Binder replacements against an Aspergillus HPt domain-containing protein

Target, an HPt domain-containing protein from Aspergillus: MAMTKLEGKLPSGSLDFSVFEYIISLDDSDENDFGQDIVFGFFERAEETFNSIEESLEEKDFETISKYASCLREPSEAIGLIKVPDGLLKVERYSLGQNEDGTEAPDSDDLDLRLERVREACETVKKDCGDVEGPFREFYEELEDKKDD

Starting minibinder: SMDYSLIIAKIKTLPQLVADIILVVHAFVIYVAKQRGEGPSDEEIREYFEDIIAQYDFTEEELEAIREAFEKLLARLRRQKRRVEAEANQ

Predicted starting complex, target first:
Amino acid sequence: MAMTKLEGKLPSGSLDFSVFEYIISLDDSDENDFGQDIVFGFFERAEETFNSIEESLEEKDFETISKYASCLREPSEAIGLIKVPDGLLKVERYSLGQNEDGTEAPDSDDLDLRLERVREACETVKKDCGDVEGPFREFYEELEDKKDD
Amino acid sequence: SMDYSLIIAKIKTLPQLVADIILVVHAFVIYVAKQRGEGPSDEEIREYFEDIIAQYDFTEEELEAIREAFEKLLARLRRQKRRVEAEANQ
């Protein structure tokens, strides 16, 4: 089954399958393209957002970085991602000088340390995004192959 | 109540713009479902959509494509809601 293969190829704990099954159900007839467009539209937007975050890091514009992370987080949850929105919350919170739980971080006055924490969180989120995109492409390719059969 | 204006593509291609708008509307639906335990009404979804597109100066061609995609999303959400209710007997 295509879903079973997807689960086996995804990193453990990376996807909420009940949410993702809801996305699949939007394409339940003889078309798989609507949910597919939502999923890959997200990855396209994520790439652009990460590029914008990197530009803002070079300018040390932490307020803008936090806004980008916040804007991407809820869409990532909407397609069922777990690690990605968790990482985006770190980016958001660290950019504001906060710990992951929202409390004030010891580094709030040290902009170089804040920059380092934000960069590290961003690198992790980018990796987590890449780790799920490939399996999603295989999943939808397999669904398209079944439609042709 | 997130303002998604930073990530809605002001952009190179019409398909990409449409996908961004639809993703944002879908995110609203999932967010409400998580907060309330049930999804928003059709009227709430449409009001949210109209508020989003009113924030931007879209061309007639862009608006036509965006509205077409929105109506497809809404129809599919209605079909999914009916299917879940039939299975759950709620």

All structures and outcomes here are computed predictions, and none has been tested by experiment.

1. The reference, meaning the best design so far, is at first the starting binder, which has no reliable placement on the target. Its L23, in helix 2, therefore has no assignable contacts. Does L23K make the predicted binder–target association less stable? Result: Yes, the modelled association becomes less stable. The mutant cannot be placed reliably either, so contacts do not explain the loss, though a charge may be unwelcome at this hydrophobic position. L23 stays.

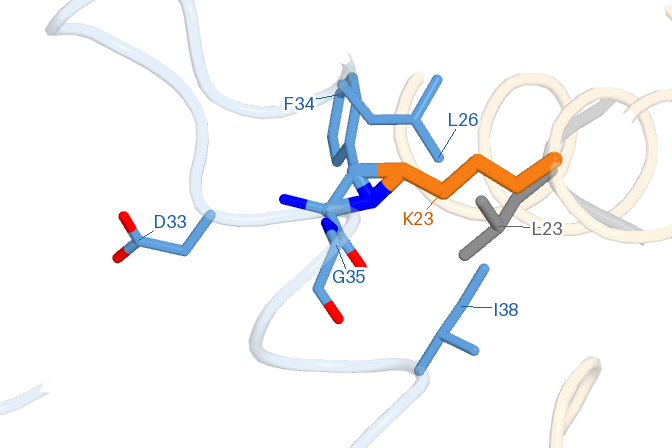
L23K, with the old binder laid onto the new pose, showing the old side chain in gray, the new one in orange and target L26, D33, F34, G35 and I38 in blue. Here and below, any dashes link polar atoms that lie close in one sampled model; some don't hold up in repeat predictions, and the text doesn't count them.

2. Binder H26, also in helix 2, likewise has no known partners in the reference. True or false: H26N strengthens predicted binding to the target. Result: False; predicted binding is essentially unchanged. The asparagine rests against target I38, but this contact seems to bring no net benefit. H26 stays.

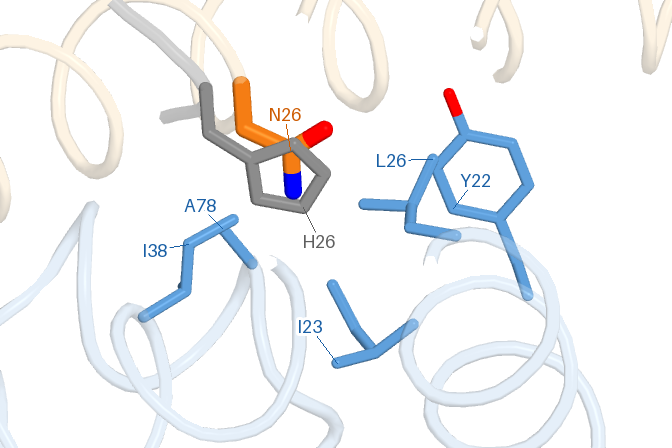
H26N with target Y22, I23, L26, I38 and A78.

3. Binder K34 lies further along helix 2, its contacts equally uncertain. Imagine a mutant that differs from the reference only by K34L. How would its predicted affinity compare? Result: Its predicted affinity is lower. Neither design settles into a dependable pose, so the cost of trading this charge for a hydrophobic side chain is unexplained. K34 stays.

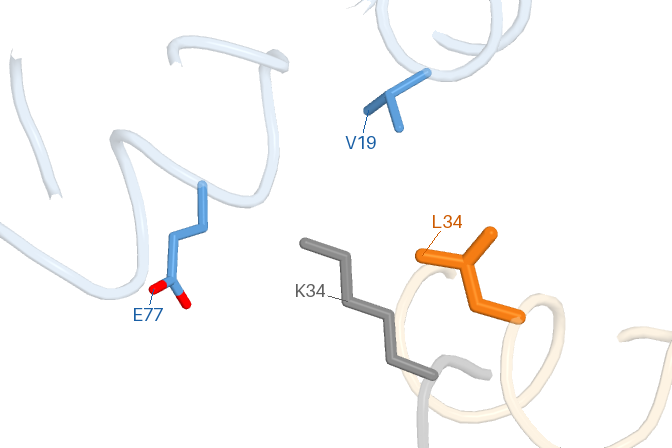
K34L with target V19 and E77.

4. Binder A33 is a small helix 2 residue with no contacts that can be trusted in the reference. Does A33I leave predicted binding unchanged? Result: No, predicted binding goes up greatly. The binder now takes a defined position, with I33 against target Y22. The larger hydrophobic side chain probably reaches the aromatic ring better than a methyl group can, helping to anchor the helix. This mutant becomes the reference.

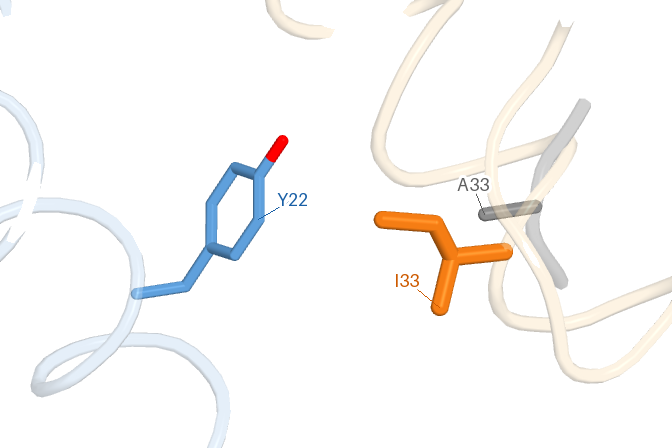
A33I with target Y22.

5. Binder R76, in helix 4, forms a salt bridge with target D27, hydrogen-bonds to the backbone of target L26 and lies against target L26 and F34. True or false: R76W is predicted to make this a weaker binder. Result: True, predicted binding becomes far weaker. The mutant no longer has a reliable pose. Tryptophan offers plenty of packing surface but no charge, which suggests that arginine's polar interactions help hold the binder in place. R76 stays.

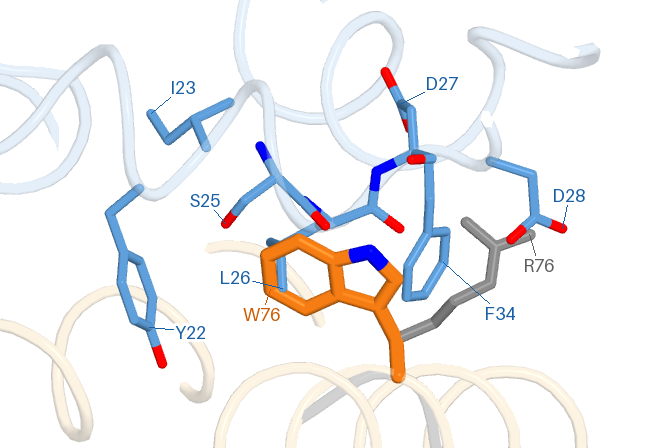
R76W, with the mutant laid onto the earlier design's pose, among target residues including L26, D27 and F34.

6. Binder A19, in helix 2, makes no consistent contact with the target. Would you call A19T a gain or a loss for predicted binding? Result: Seemingly a large gain in predicted binding. T19 only grazes target D37, I38 and G41. Elsewhere, binder L23 takes over from binder I22 and H26 against target I38, and binder Q80 meets target S25 and L26. The benefit may come from a reseating of the binder more than from threonine's own light contacts. A19T is carried forward.

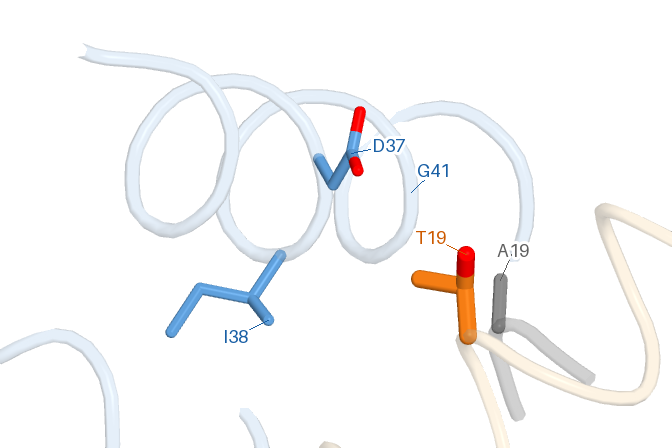
A19T with target D37, I38 and G41.

7. Neither binder Y31, in helix 2, nor binder I52, in helix 3, touches the target consistently. Do Y31K and I52L together make the predicted association less stable? Result: No, the modelled association becomes more stable. K31 forms a salt bridge with target E74, while L52 has no lasting target contact. Binder H26 replaces binder L23 against target I38, and binder R76 gains a salt bridge with target E31. The pairing with target E74 is a plausible contributor, but neither replacement is tested alone. Both join the reference.

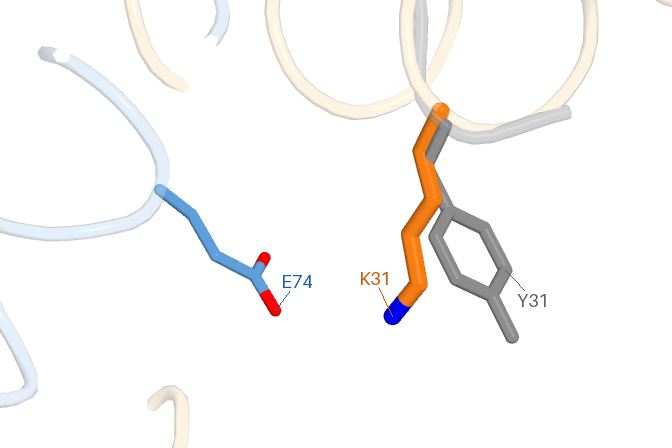
Y31K with target E74.

8. Binder Q16, in helix 2, brushes target E44, R45 and E48. True or false: Q16E strengthens predicted binding. Result: True, predicted binding improves. E16 sits near the like charges of target E44 and E48, and binder K12 comes near the like charge of target R45. Binder Y4 gains a hydrogen bond to target E74, while binder R76 loses its salt bridge with target E31. Since like charges normally repel, these contacts do not readily explain the gain. Q16E is carried forward.

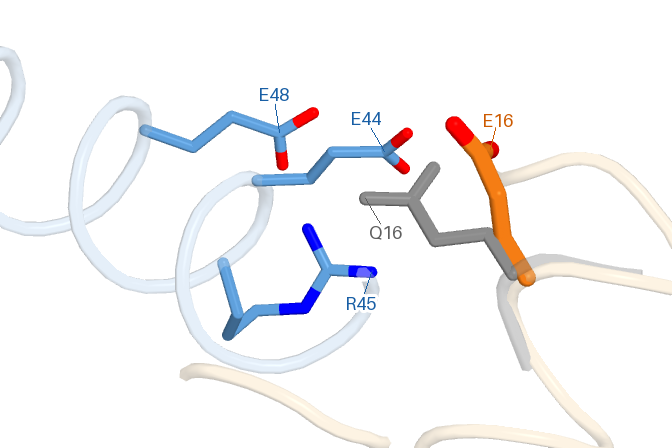
Q16E with target E44, R45 and E48.

9. Binder D20, in helix 2, lies against target R45 and forms a salt bridge with it. Imagine the reference altered only by D20F. How would its predicted affinity compare? Result: Its predicted affinity is higher. F20 still lies against target R45, without the salt bridge. Binder M2, I7 and I11 gain contacts with target C71, L72 and R45, respectively, and binder K12 is no longer close to target R45. Binder Y4 loses its hydrogen bond to target E74 and its contact with target P75. An aromatic ring can lie along an arginine, and that, with the added packing nearby, probably outweighs the losses. D20F joins the reference.

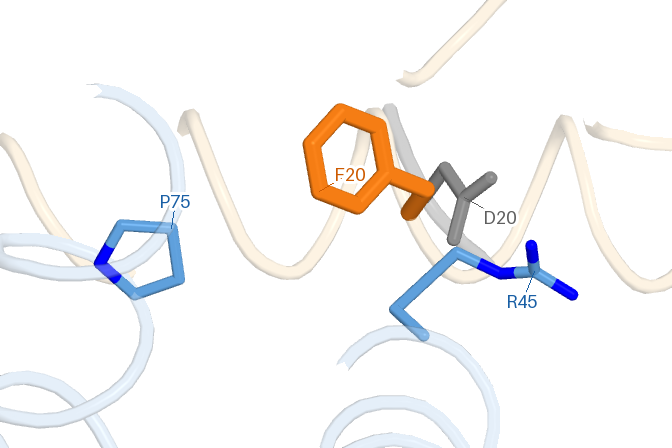
D20F with target R45 and P75.

10. Binder K10, in helix 1, makes glancing contact with target R45, S52, E55 and Y68. Does K10H leave predicted binding unchanged? Result: Yes, predicted binding is about the same. H10 skims the same target residues except E55. Contacts this light probably contribute little with either side chain. K10 stays.

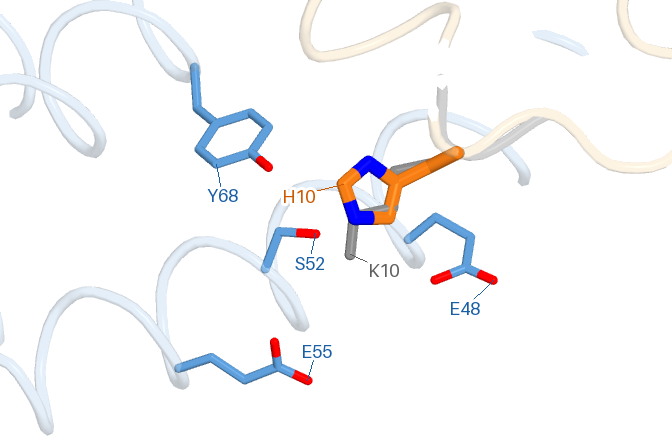
K10H with target E48, S52, E55 and Y68.

11. Binder I30, in helix 2, nestles against target V19, Y22 and A78. True or false: I30V is predicted to make this a weaker binder. Result: False; predicted binding barely shifts. V30 keeps target V19 and A78 but loses target Y22, which binder V29 now touches. That neighbor may make up for the shorter side chain. I30 stays.

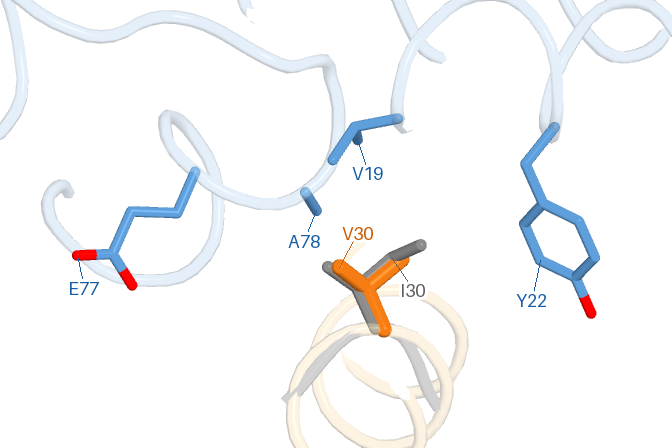
I30V with target V19, Y22, E77 and A78.

12. Binder Q80, in helix 4, rests on target Y22, S25 and L26. In your view, is Q80L a gain or a loss for predicted binding? Result: Seemingly neither; the prediction is a wash. Leucine touches the same residues, suggesting that covering this surface matters more than having a polar amide. Q80 stays.

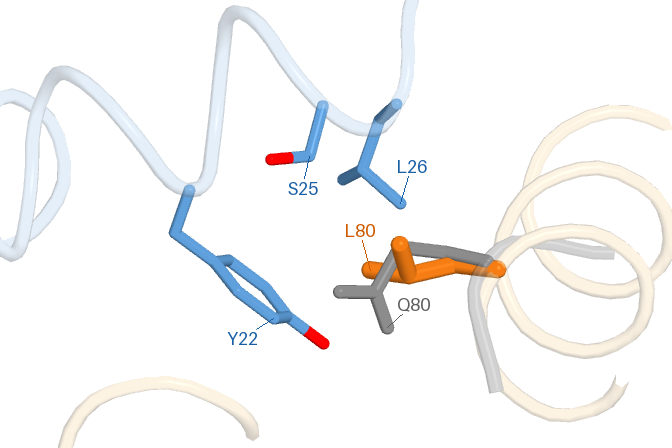
Q80L with target Y22, S25 and L26.

13. Binder A86, in helix 4 near the end of the chain, has no regular partner on the target. Does A86E make the predicted association less stable? Result: No, modelled stability is about the same. E86 finds no partner either, so its charge is probably too far from the target to matter. A86 stays.

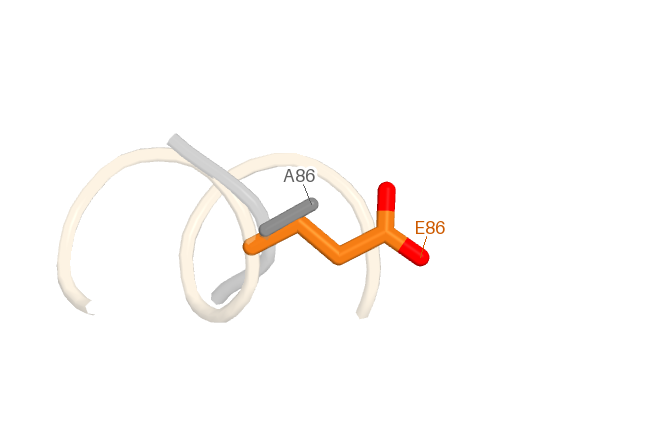
A86E, with no target residue close enough to be drawn.

14. In the current reference, binder E16 in helix 2 forms a salt bridge with target R45 and sits near the like charge of target E44. True or false: E16D strengthens predicted binding. Result: False; predicted binding is essentially unchanged. D16 keeps both the salt bridge and the acidic neighbor, so the site appears to accept either length of acidic side chain. E16 stays.

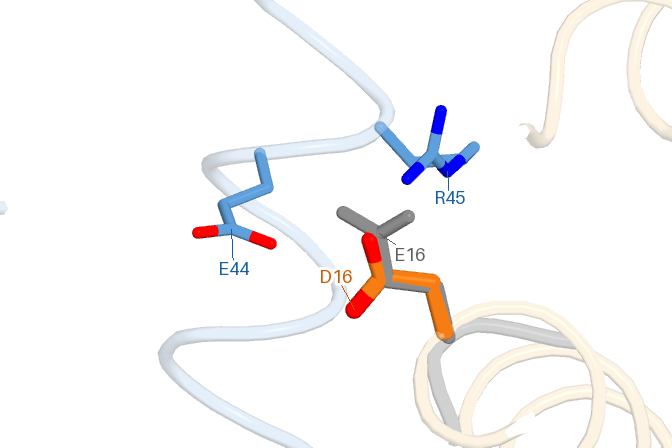
E16D with target E44 and R45.

15. Binder T19, in helix 2, now rests on target D37. Binder R76, in helix 4, has its salt bridge with target D27, its hydrogen bond to the target L26 backbone and its contact with target F34. Imagine a mutant carrying both T19H and R76F. How would its predicted affinity compare? Result: Predicted affinity is lower than that of the reference. H19 touches target D37 and I38, while F76 lies on target S25 and L26 without arginine's polar bonds. Binder H26 loses target F34 and I38, and binder A69 replaces binder L73 against target F34. Losing arginine is a likely cause, given R76W, but the bulkier H19 may also contribute. Neither replacement is kept.

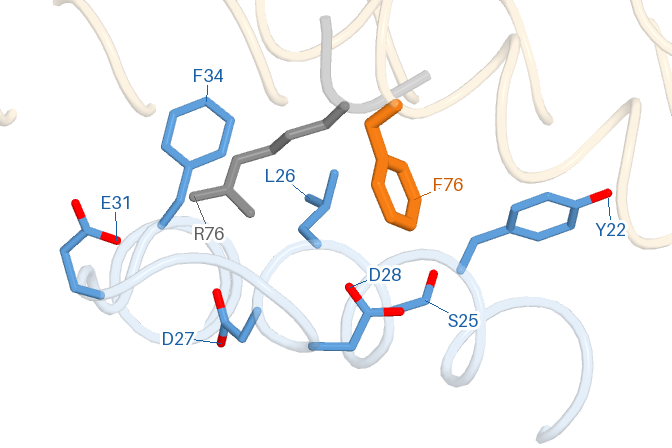
R76F among target residues including S25, L26, D27 and F34.

16. Binder L77, in helix 4, sits against target Y22 and L26. Does L77Y leave predicted binding unchanged? Result: Yes, predicted binding is roughly unchanged. Y77 keeps both partners, although binder H26 loses a hydrogen bond to the backbone of target A78. The patch seems to accommodate a ring without gaining from it. L77 stays.

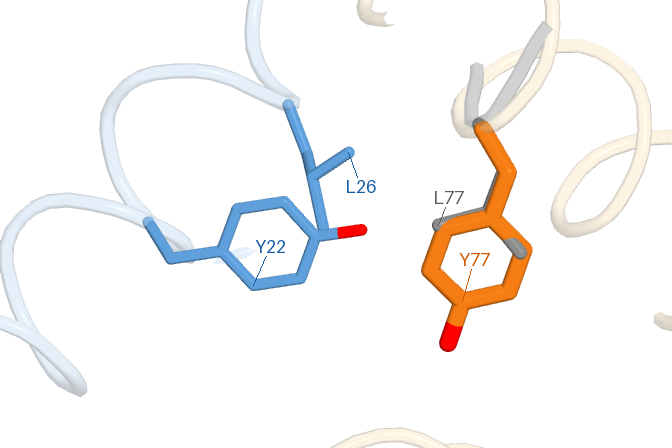
L77Y with target Y22 and L26.

The best design overall carries Q16E, A19T, D20F, Y31K, A33I and I52L. It has a confidently modelled interface and is predicted to bind far better than the starting binder.

Its sequence is: SMDYSLIIAKIKTLPELVTFIILVVHAFVIKVIKQRGEGPSDEEIREYFEDLIAQYDFTEEELEAIREAFEKLLARLRRQKRRVEAEANQ

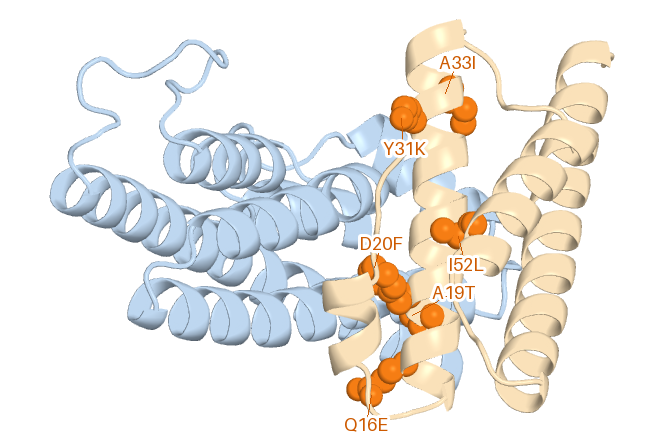
The whole final complex, with the target in pale blue, the binder in pale orange and the side chains that differ from the start as orange spheres.

The predictions favor a binder whose helix 2 presents a largely hydrophobic face. The largest gains come from isoleucine at binder position 33, against target Y22, and from the compact threonine at position 19, beside target D37. Phenylalanine is favored over aspartate at position 20, even though its partner is target R45. In the final model, binder L23 covers target I38, F42 and P75, and binder I30 covers target V19, Y22 and A78, with valine serving about as well. Binder H26 fits among target Y22, I23, F34 and I38 and hydrogen-bonds to the target A78 backbone. Nearer the binder's N terminus, M2, Y4, L6 and I7 add packing along the target stretch from K67 to L72.

Charge is favored at particular sites. Binder position 76 appears to need arginine, which reaches target D27 and the target L26 backbone. Either acidic residue suits position 16, near target R45. Lysine at position 31 pairs with target E74, though its benefit is seen only together with I52L. Binder positions 77 and 80 cover target Y22 and L26 and tolerate the alternatives tried, while the replacements at peripheral positions 10 and 86 make little difference.

The predictions argue against an aromatic residue in place of binder R76, against lysine at position 23, which faces hydrophobic target residues in the final model, and, for reasons the contacts do not reveal, against leucine at position 34.